# Antibody mutations at the surface of a ThiN domain

The target is a thiamine-phosphate synthase ThiN domain-containing protein from Nitrososphaerota incertae sedis.

Target sequence: MMGLRHLRRPGLGRRGMSRSEAPWFGASRHVANAVLTAMKFDPRIRSAMNLRYDKRLIEAAEKLGWTVSFYDRREEPEEIKRLEGRTVPWGIEVAVRRVGGRVPDLVYHLGDWGKEPMTLVFGRDSMDVVDKVRRLVAEASR

Starting antibody Fv, numbered sequentially along each chain: VH: EVQLQQSGPELVKPGASVKVSCKASGYTFTDDDIYWVKQNHGESLEWIAYIQPRADITFYNQKFQGKATVTLDKSSSTAFMHLNSLTSEDSAVYYCARKSGKHFFWGQGTLVTVSA VL: QAVVTQESALTTSPGETVTLTCRSSTGTGAALLFANWVQEKPDHLFSGLIGVYSSRLPGVPARFSGSLTGDKAVLTITGAQTEDEAIYFCALTYGNELVFGGGTKLTVL

Predicted complex (target, then binder):
Amino acid sequence: MMGLRHLRRPGLGRRGMSRSEAPWFGASRHVANAVLTAMKFDPRIRSAMNLRYDKRLIEAAEKLGWTVSFYDRREEPEEIKRLEGRTVPWGIEVAVRRVGGRVPDLVYHLGDWGKEPMTLVFGRDSMDVVDKVRRLVAEASR
Amino acid sequence: EVQLQQSGPELVKPGASVKVSCKASGYTFTDDDIYWVKQNHGESLEWIAYIQPRADITFYNQKFQGKATVTLDKSSSTAFMHLNSLTSEDSAVYYCARKSGKHFFWGQGTLVTVSA
Amino acid sequence: QAVVTQESALTTSPGETVTLTCRSSTGTGAALLFANWVQEKPDHLFSGLIGVYSSRLPGVPARFSGSLTGDKAVLTITGAQTEDEAIYFCALTYGNELVFGGGTKLTVL
């Protein structure tokens, strides 16, 4: 994940690169929680990247034949909404179940009052995710 | 109080087009998803499409691809469904429905009758 | 491809408990998680009852409850009333698609 700034990841939380290899801190708590949740359904999925939401990315993912899913925070139970760090695990589980129990290539979040939608791309490892995001962006630019 | 007010009944000839409107009030229009549903003569229901305004994405039932086009006008808080190339099989009651979080709220329906 | 199956008709009496079921042809539990129940009364008057399989809409009487059992979403009316005579549709979600059942005509005599 070193050098990911030039890969156009504005707003992405910290990624859990090795501290000995880069100036970056580890992945954001949200991305880490998303991956841990996804691993419960498919242990081969070990990495994710948070992107700024753009409908062109969703459309591109569909053209690429990716599995696309979403979650809506307004469906979140109130007891989970009150607990720090629980929304992303809940949302990823919902998104996985929506598409039949498989970990999607892309999950977007519909947002809530005052929050923009956001996008997670899942992959086997950080290099797989970077390659998937490059393909996604290339398709969205056509 | 949340309300969905649909446009009135339409009597149209085969081959024509019709545009059904669904005006929303009582909530922030762009916060909730809008669904369109067809109720056939035999009273069965078919989902046509829905719009997620927060994501600016629309999903269509493949059966209605090319037949129906759904849109929003945010300035008037109105959703629209356009049906083209009408045949007698398109005669039905059409509903808009608002999905607010976990719950659906239905419009009153619009009767479309296609008759020669 | 996905088919949603409901009883075509049920008859009950005032005060009785009646259950309506909604089953997915694919058998996936994910479709049932977002089960939606809607009531149709005469003149095509649709009113939402239940969303996300168990969440009652505001204003819906407490006698209406929703649950999941095995491969079914279930609508239970505890203490049916004559005004509950209606057609009840369920809808299940498959990815981005919403699929309705054929509806259950409930008669209360």

All structures and outcomes here come from computation, and no affinity was measured.

## The heavy-chain loops and their neighbors

Trial 1 made heavy-chain D56S/K102F. Asp56 had formed a salt bridge with target Lys55, and Lys102 had rested against target Glu75. The pair was predicted to be very harmful. No reliable pose emerged, but both mutations removed a charge complementary to the nearby target residue, which may have contributed.

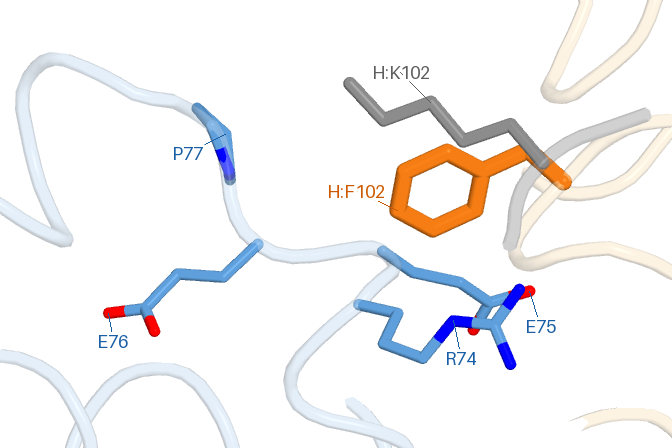
Heavy-chain K102F, overlaid on the earlier pose near target Arg74, Glu75 and Glu76, with the old side chain gray, the new one orange and target residues blue. Throughout, dashed lines are the polar contacts of just the one model drawn; the text goes by what most predictions agree on, which may be fewer bonds.

Trial 2 combined heavy-chain Q52V/A55L with light-chain G95E. Gln52 had hydrogen-bonded to target Tyr108 and touched Leu110, while the backbones of Ala55 and Gly95 had bonded to target Tyr53 and Arg98, respectively. By the model, this variant was far less likely to bind. Its placement was uncertain, so no cause could be singled out, although valine cannot make glutamine's side-chain hydrogen bond.

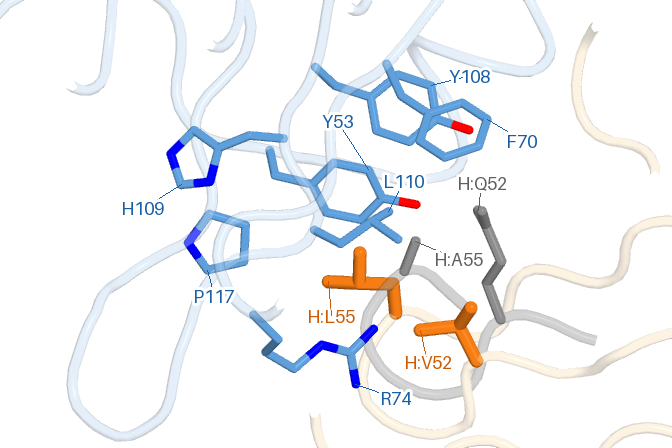
Heavy-chain Q52V/A55L near target Tyr53, Tyr108 and Leu110.

In trial 3, heavy-chain D56W/G101W replaced the partner of target Lys55 and a CDR-H3 glycine that only grazed target Arg74 and Glu75. These mutations were expected to reduce affinity sharply. The model found no dependable pose. Perhaps the tryptophans were too bulky, or the loop needed glycine's flexibility.

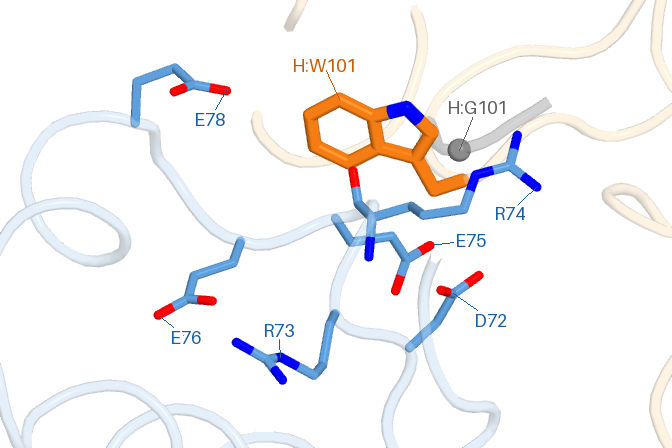
Heavy-chain G101W, overlaid on the earlier pose beside target Arg74 and Glu75.

Trial 4 joined heavy-chain D31L/D56N to light-chain F34P. The Asp31 backbone had bonded to target Arg74, Asp56 had paired with target Lys55, and Phe34 had lain against target Glu75 and Val94. The set was predicted to be harmless, with no clear gain, and the starting design remained the current lead.

Leu31 kept the backbone bond and added packing against Arg74. Asn56 still touched Lys55 without the salt bridge, while Pro34 made no lasting contact. The salt bridge thus seemed dispensable here, though gains elsewhere, such as heavy-chain Arg54 bonding to the target Gly111 backbone, may have offset its loss.

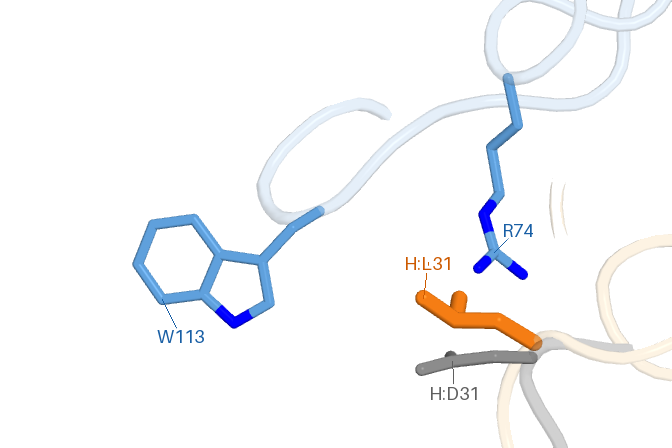
Heavy-chain D31L near target Arg74 and Trp113.

## CDR-H2 and the surface around target Ile58 and Tyr108

Trial 5 introduced heavy-chain D56W/I57F/G101Y. Asp56 and Ile57 had contacted Lys55 and Ile58 on a target helix, and Gly101 had skirted target Arg74 and Glu75. The combination was predicted to diminish binding greatly. Without a trustworthy pose, crowding by the aromatic rings was only a plausible explanation.

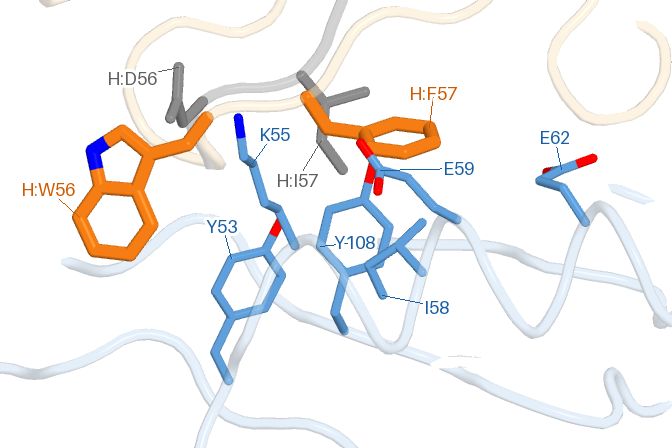
Heavy-chain D56W/I57F near target Lys55, Ile58 and Tyr108.

Trial 6 paired heavy-chain I57L with light-chain Y94L. Ile57 had touched target Ile58, whereas Tyr94 had no consistent contact. The pair was expected to enhance affinity, and it became the current lead.

Leu57 reached target Lys55 and Tyr108 as well as Ile58, and Leu94 just brushed target Arg98. Heavy-chain Gln52 gained packing against Tyr108, while heavy-chain Asp31 lost its backbone bond to target Arg74. Leucine branches farther from the backbone than isoleucine and may have fitted better between helix and strand, but neither mutation was tested alone.

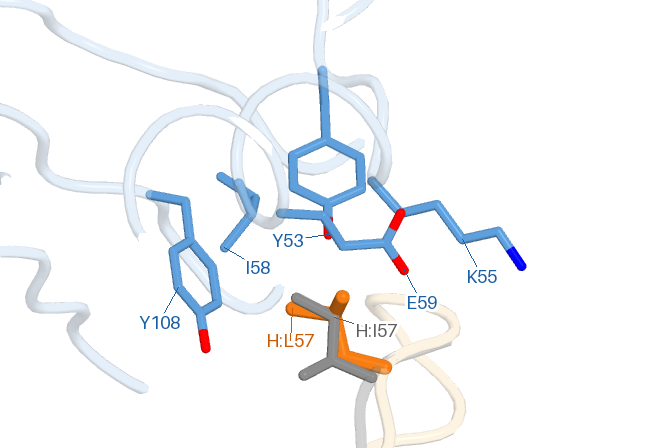
Heavy-chain I57L among target Lys55, Ile58 and Tyr108.

Trial 7 made heavy-chain R54K/F59Y and light-chain A30E. Arg54 had formed a salt bridge with target Asp72 and packed against Arg74 and Leu110. Phe59 had lightly touched target Glu62 and Tyr108, and Ala30 had rested on target Arg97. The variant was less likely to bind than the current lead, by the model.

Tyr59 gained a hydrogen bond to Tyr108, and Glu30 still touched Arg97. Lys54, however, lost the salt bridge and packing while staying near the like charge of Arg74. Arginine's reach and flat guanidinium group probably mattered beyond its charge.

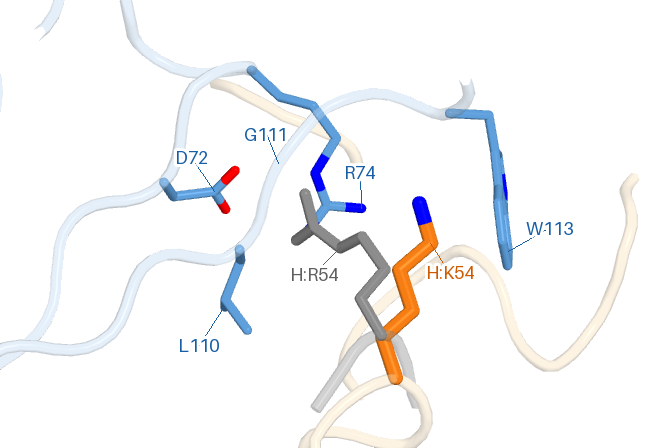
Heavy-chain R54K near target Asp72, Arg74 and Leu110.

In trial 8, heavy-chain Q52I/G101K changed the glutamine that bonded to target Tyr108 and touched Leu110, along with the glycine beside target Arg74 and Glu75. A large drop in affinity was expected.

Ile52 retained only Leu110, and Lys101 lay against Arg74. Heavy-chain Lys99 lost a salt bridge to target Asp72, and heavy-chain Arg54 left Leu110. New contacts from light-chain Tyr53 apparently did not compensate. Losing the Tyr108 bond and disturbing CDR-H3 could both have contributed.

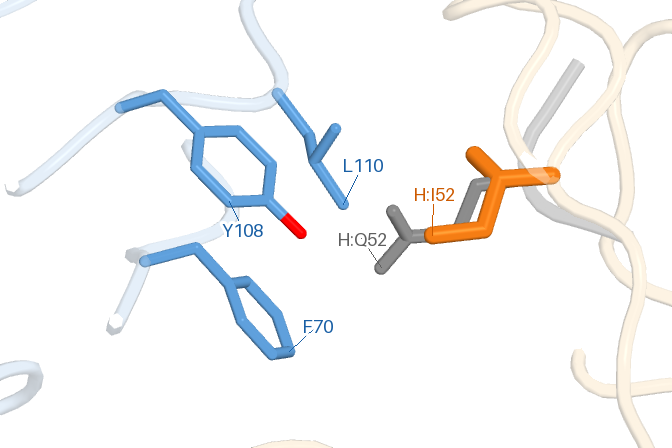
Heavy-chain Q52I near target Phe70, Tyr108 and Leu110.

Trial 9 tested heavy-chain Y50M/L57Q/K102Y. Tyr50 had only just reached target Phe70, Leu57 had nestled among target Lys55, Ile58 and Tyr108, and Lys102 had touched target Glu75. The model predicted these mutations to be strongly harmful. It offered no reliable pose, though a polar group at 57 and a lost charge at 102 were both possible causes.

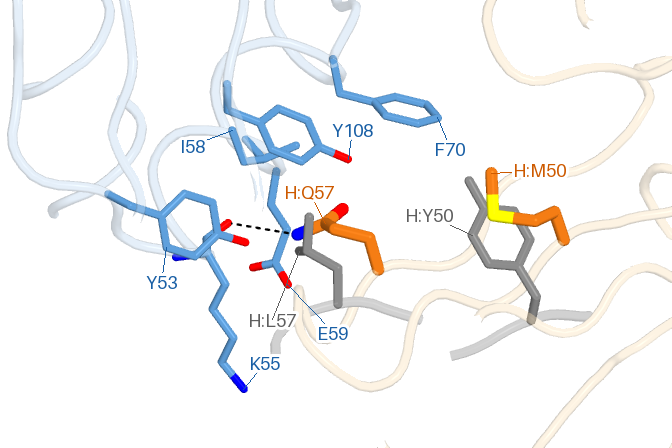
Heavy-chain Y50M/L57Q near target Ile58, Phe70 and Tyr108.

## Contacts around target Tyr53, Asp72 and Glu75

Trial 10 combined heavy-chain A55V/K102R with light-chain F34Q. The Ala55 backbone had bonded to target Tyr53. Lys102 and Phe34 had both touched target Glu75, with Phe34 also meeting target Val94 and Arg98. The set was predicted to boost binding and became the current lead, retaining the trial 6 mutations.

Val55 kept the backbone bond and added packing against target Tyr53, Leu110 and Pro117. Arg102 hydrogen-bonded to the backbone of target Glu75 and Glu76, and Gln34 bonded to Glu75. Light-chain Tyr53 also engaged target Pro77 and Trp90. Valine probably filled a small hydrophobic space while the new hydrogen-bond donors suited the acidic patch, but their shares could not be separated.

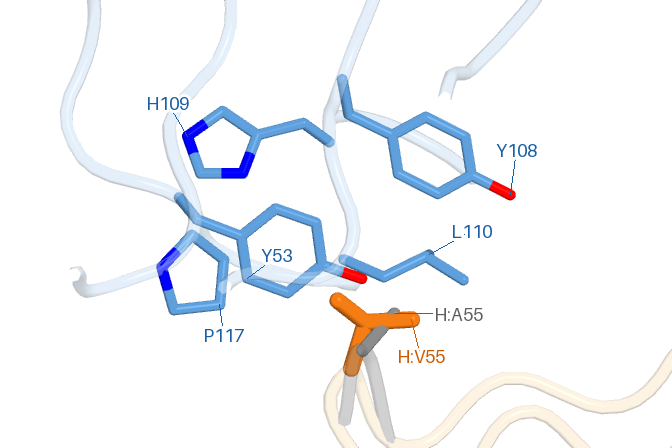
Heavy-chain A55V beside target Tyr53, Leu110 and Pro117.

Trial 11 made heavy-chain R54G and light-chain Y53A. Arg54 had paired with target Asp72 and touched Arg74 and Leu110, while the tyrosine had packed against target Pro77 and bonded to Trp90. Binding was predicted to diminish steeply. No credible pose remained, plausibly because such small residues could replace neither set of contacts.

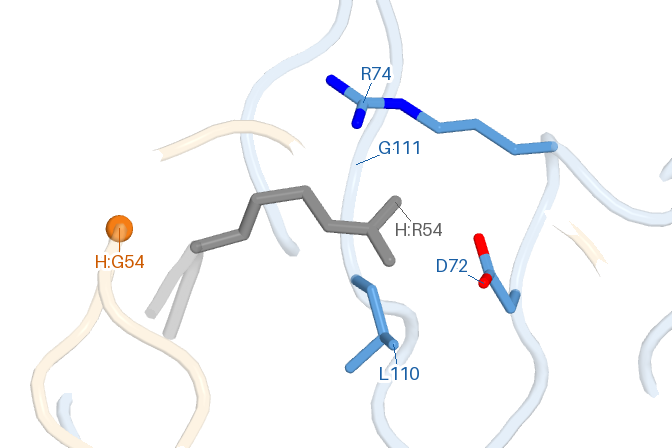
Heavy-chain R54G, overlaid on the earlier pose near target Asp72, Arg74 and Leu110.

## The outer loops and heavy-chain positions 57 and 59

Trial 12 introduced heavy-chain D31N/L57S. Asp31 now scarcely met target Arg74, while Leu57 still packed among target Lys55, Ile58 and Tyr108. By the model, the variant was much less likely to bind.

Asn31 gained packing and a backbone bond with Arg74. Ser57 bonded to target Tyr53 but gave up leucine's packing, and heavy-chain Asp56 lost its salt bridge to Lys55. The new polar contacts probably could not make up for the lost hydrophobic fit.

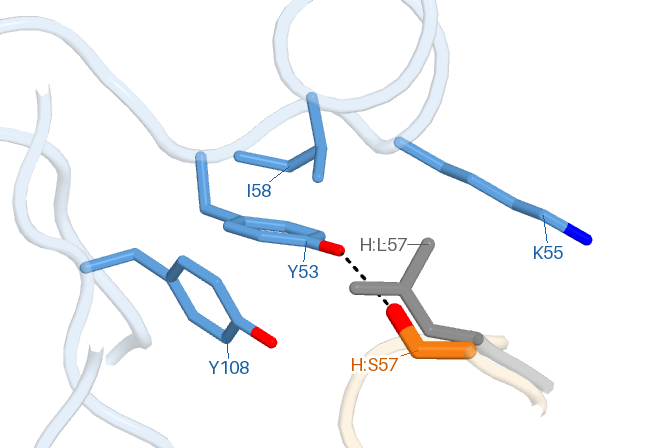
Heavy-chain L57S near target Tyr53, Lys55, Ile58 and Tyr108.

Trial 13 joined heavy-chain F59Q to light-chain G29N/L32M. Phe59 had skimmed target Glu62 and Tyr108, and neither light-chain residue had a persistent contact. The mutations were expected to reduce affinity. Gln59 gained a hydrogen bond to Glu62, while Asn29 and Met32 stayed off the target, so the contacts did not explain the decline.

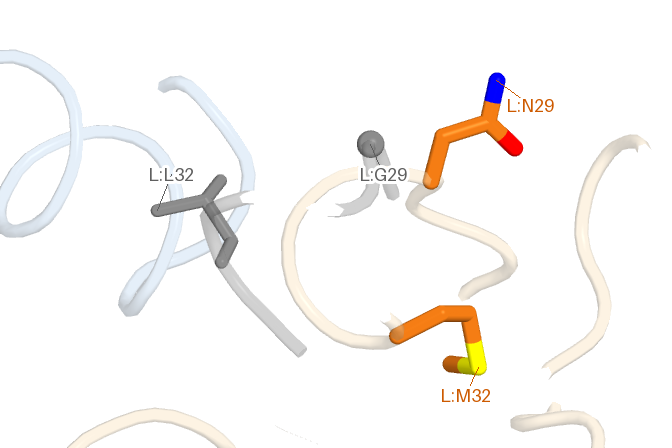
Light-chain G29N/L32M, with the earlier binder overlaid on the new pose and no target residue close enough to be drawn.

Trial 14 made heavy-chain L57W/G101E and light-chain L32I. Leu57 had contacted target Lys55, Ile58 and Tyr108, Gly101 had grazed target Arg74 and Glu75, and Leu32 had no regular partner. The combination was predicted to be severely harmful, and the model could not place it reliably. Tryptophan may have overfilled leucine's site, and Gly101 had again been replaced.

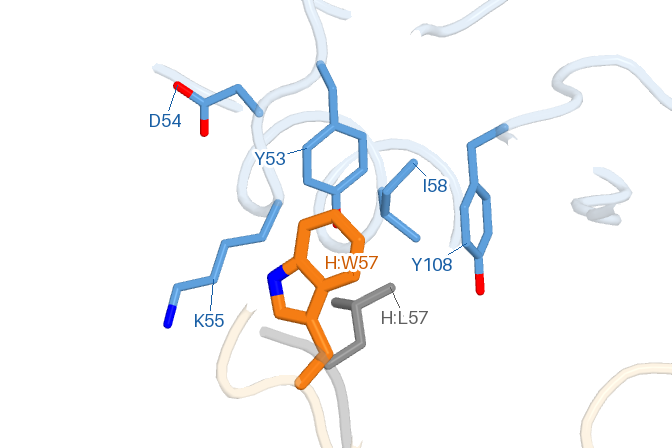
Heavy-chain L57W, overlaid on the earlier pose near target Lys55, Ile58 and Tyr108.

## The whole interface

The best design came from trial 10 and carried heavy-chain A55V/I57L/K102R and light-chain F34Q/Y94L. It was far more likely to bind than the start, by the model, although its predicted interface was only moderately confident.

Final sequence: VH: EVQLQQSGPELVKPGASVKVSCKASGYTFTDDDIYWVKQNHGESLEWIAYIQPRVDLTFYNQKFQGKATVTLDKSSSTAFMHLNSLTSEDSAVYYCARKSGRHFFWGQGTLVTVSA VL: QAVVTQESALTTSPGETVTLTCRSSTGTGAALLQANWVQEKPDHLFSGLIGVYSSRLPGVPARFSGSLTGDKAVLTITGAQTEDEAIYFCALTLGNELVFGGGTKLTVL

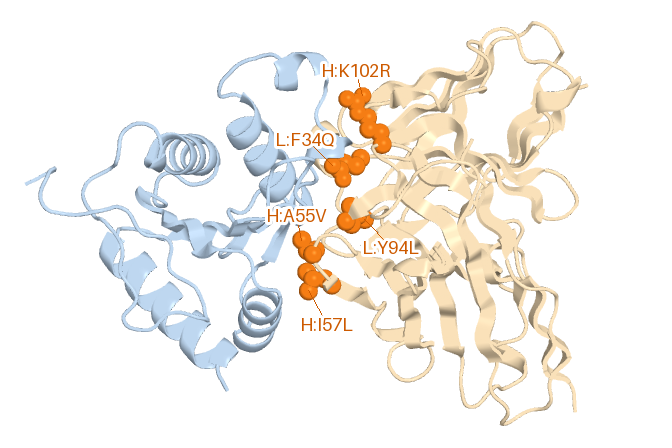
The final complex, with the target pale blue, the binder pale orange and side chains that differ from the start as orange spheres.

The predictions favored modest aliphatic side chains in heavy-chain CDR-H2: Val55 against target Tyr53, Leu110 and Pro117, and Leu57 against target Lys55, Ile58 and Tyr108. They also favored keeping heavy-chain Gln52 to bond with Tyr108 and Arg54 to pair with target Asp72. Heavy-chain Asp56 complemented Lys55, although asparagine was tolerated in one combination.

Around target Glu75, the predictions favored positive charges and hydrogen-bond donors, supplied by heavy-chain Lys99 and Arg102 and light-chain Gln34. Light-chain Tyr53 added contacts with target Pro77 and Trp90, and the light-chain Gly95 backbone held target Arg98.

Every trial changed several residues, so the cautions are tentative. In the heavy chain, the predictions disfavored aromatics at 56, 57 or 102, polar residues at 57, and each replacement tried for Gln52, Arg54, Phe59 or Gly101. An added hydrogen bond did not by itself ensure better predicted binding, especially where existing packing was lost.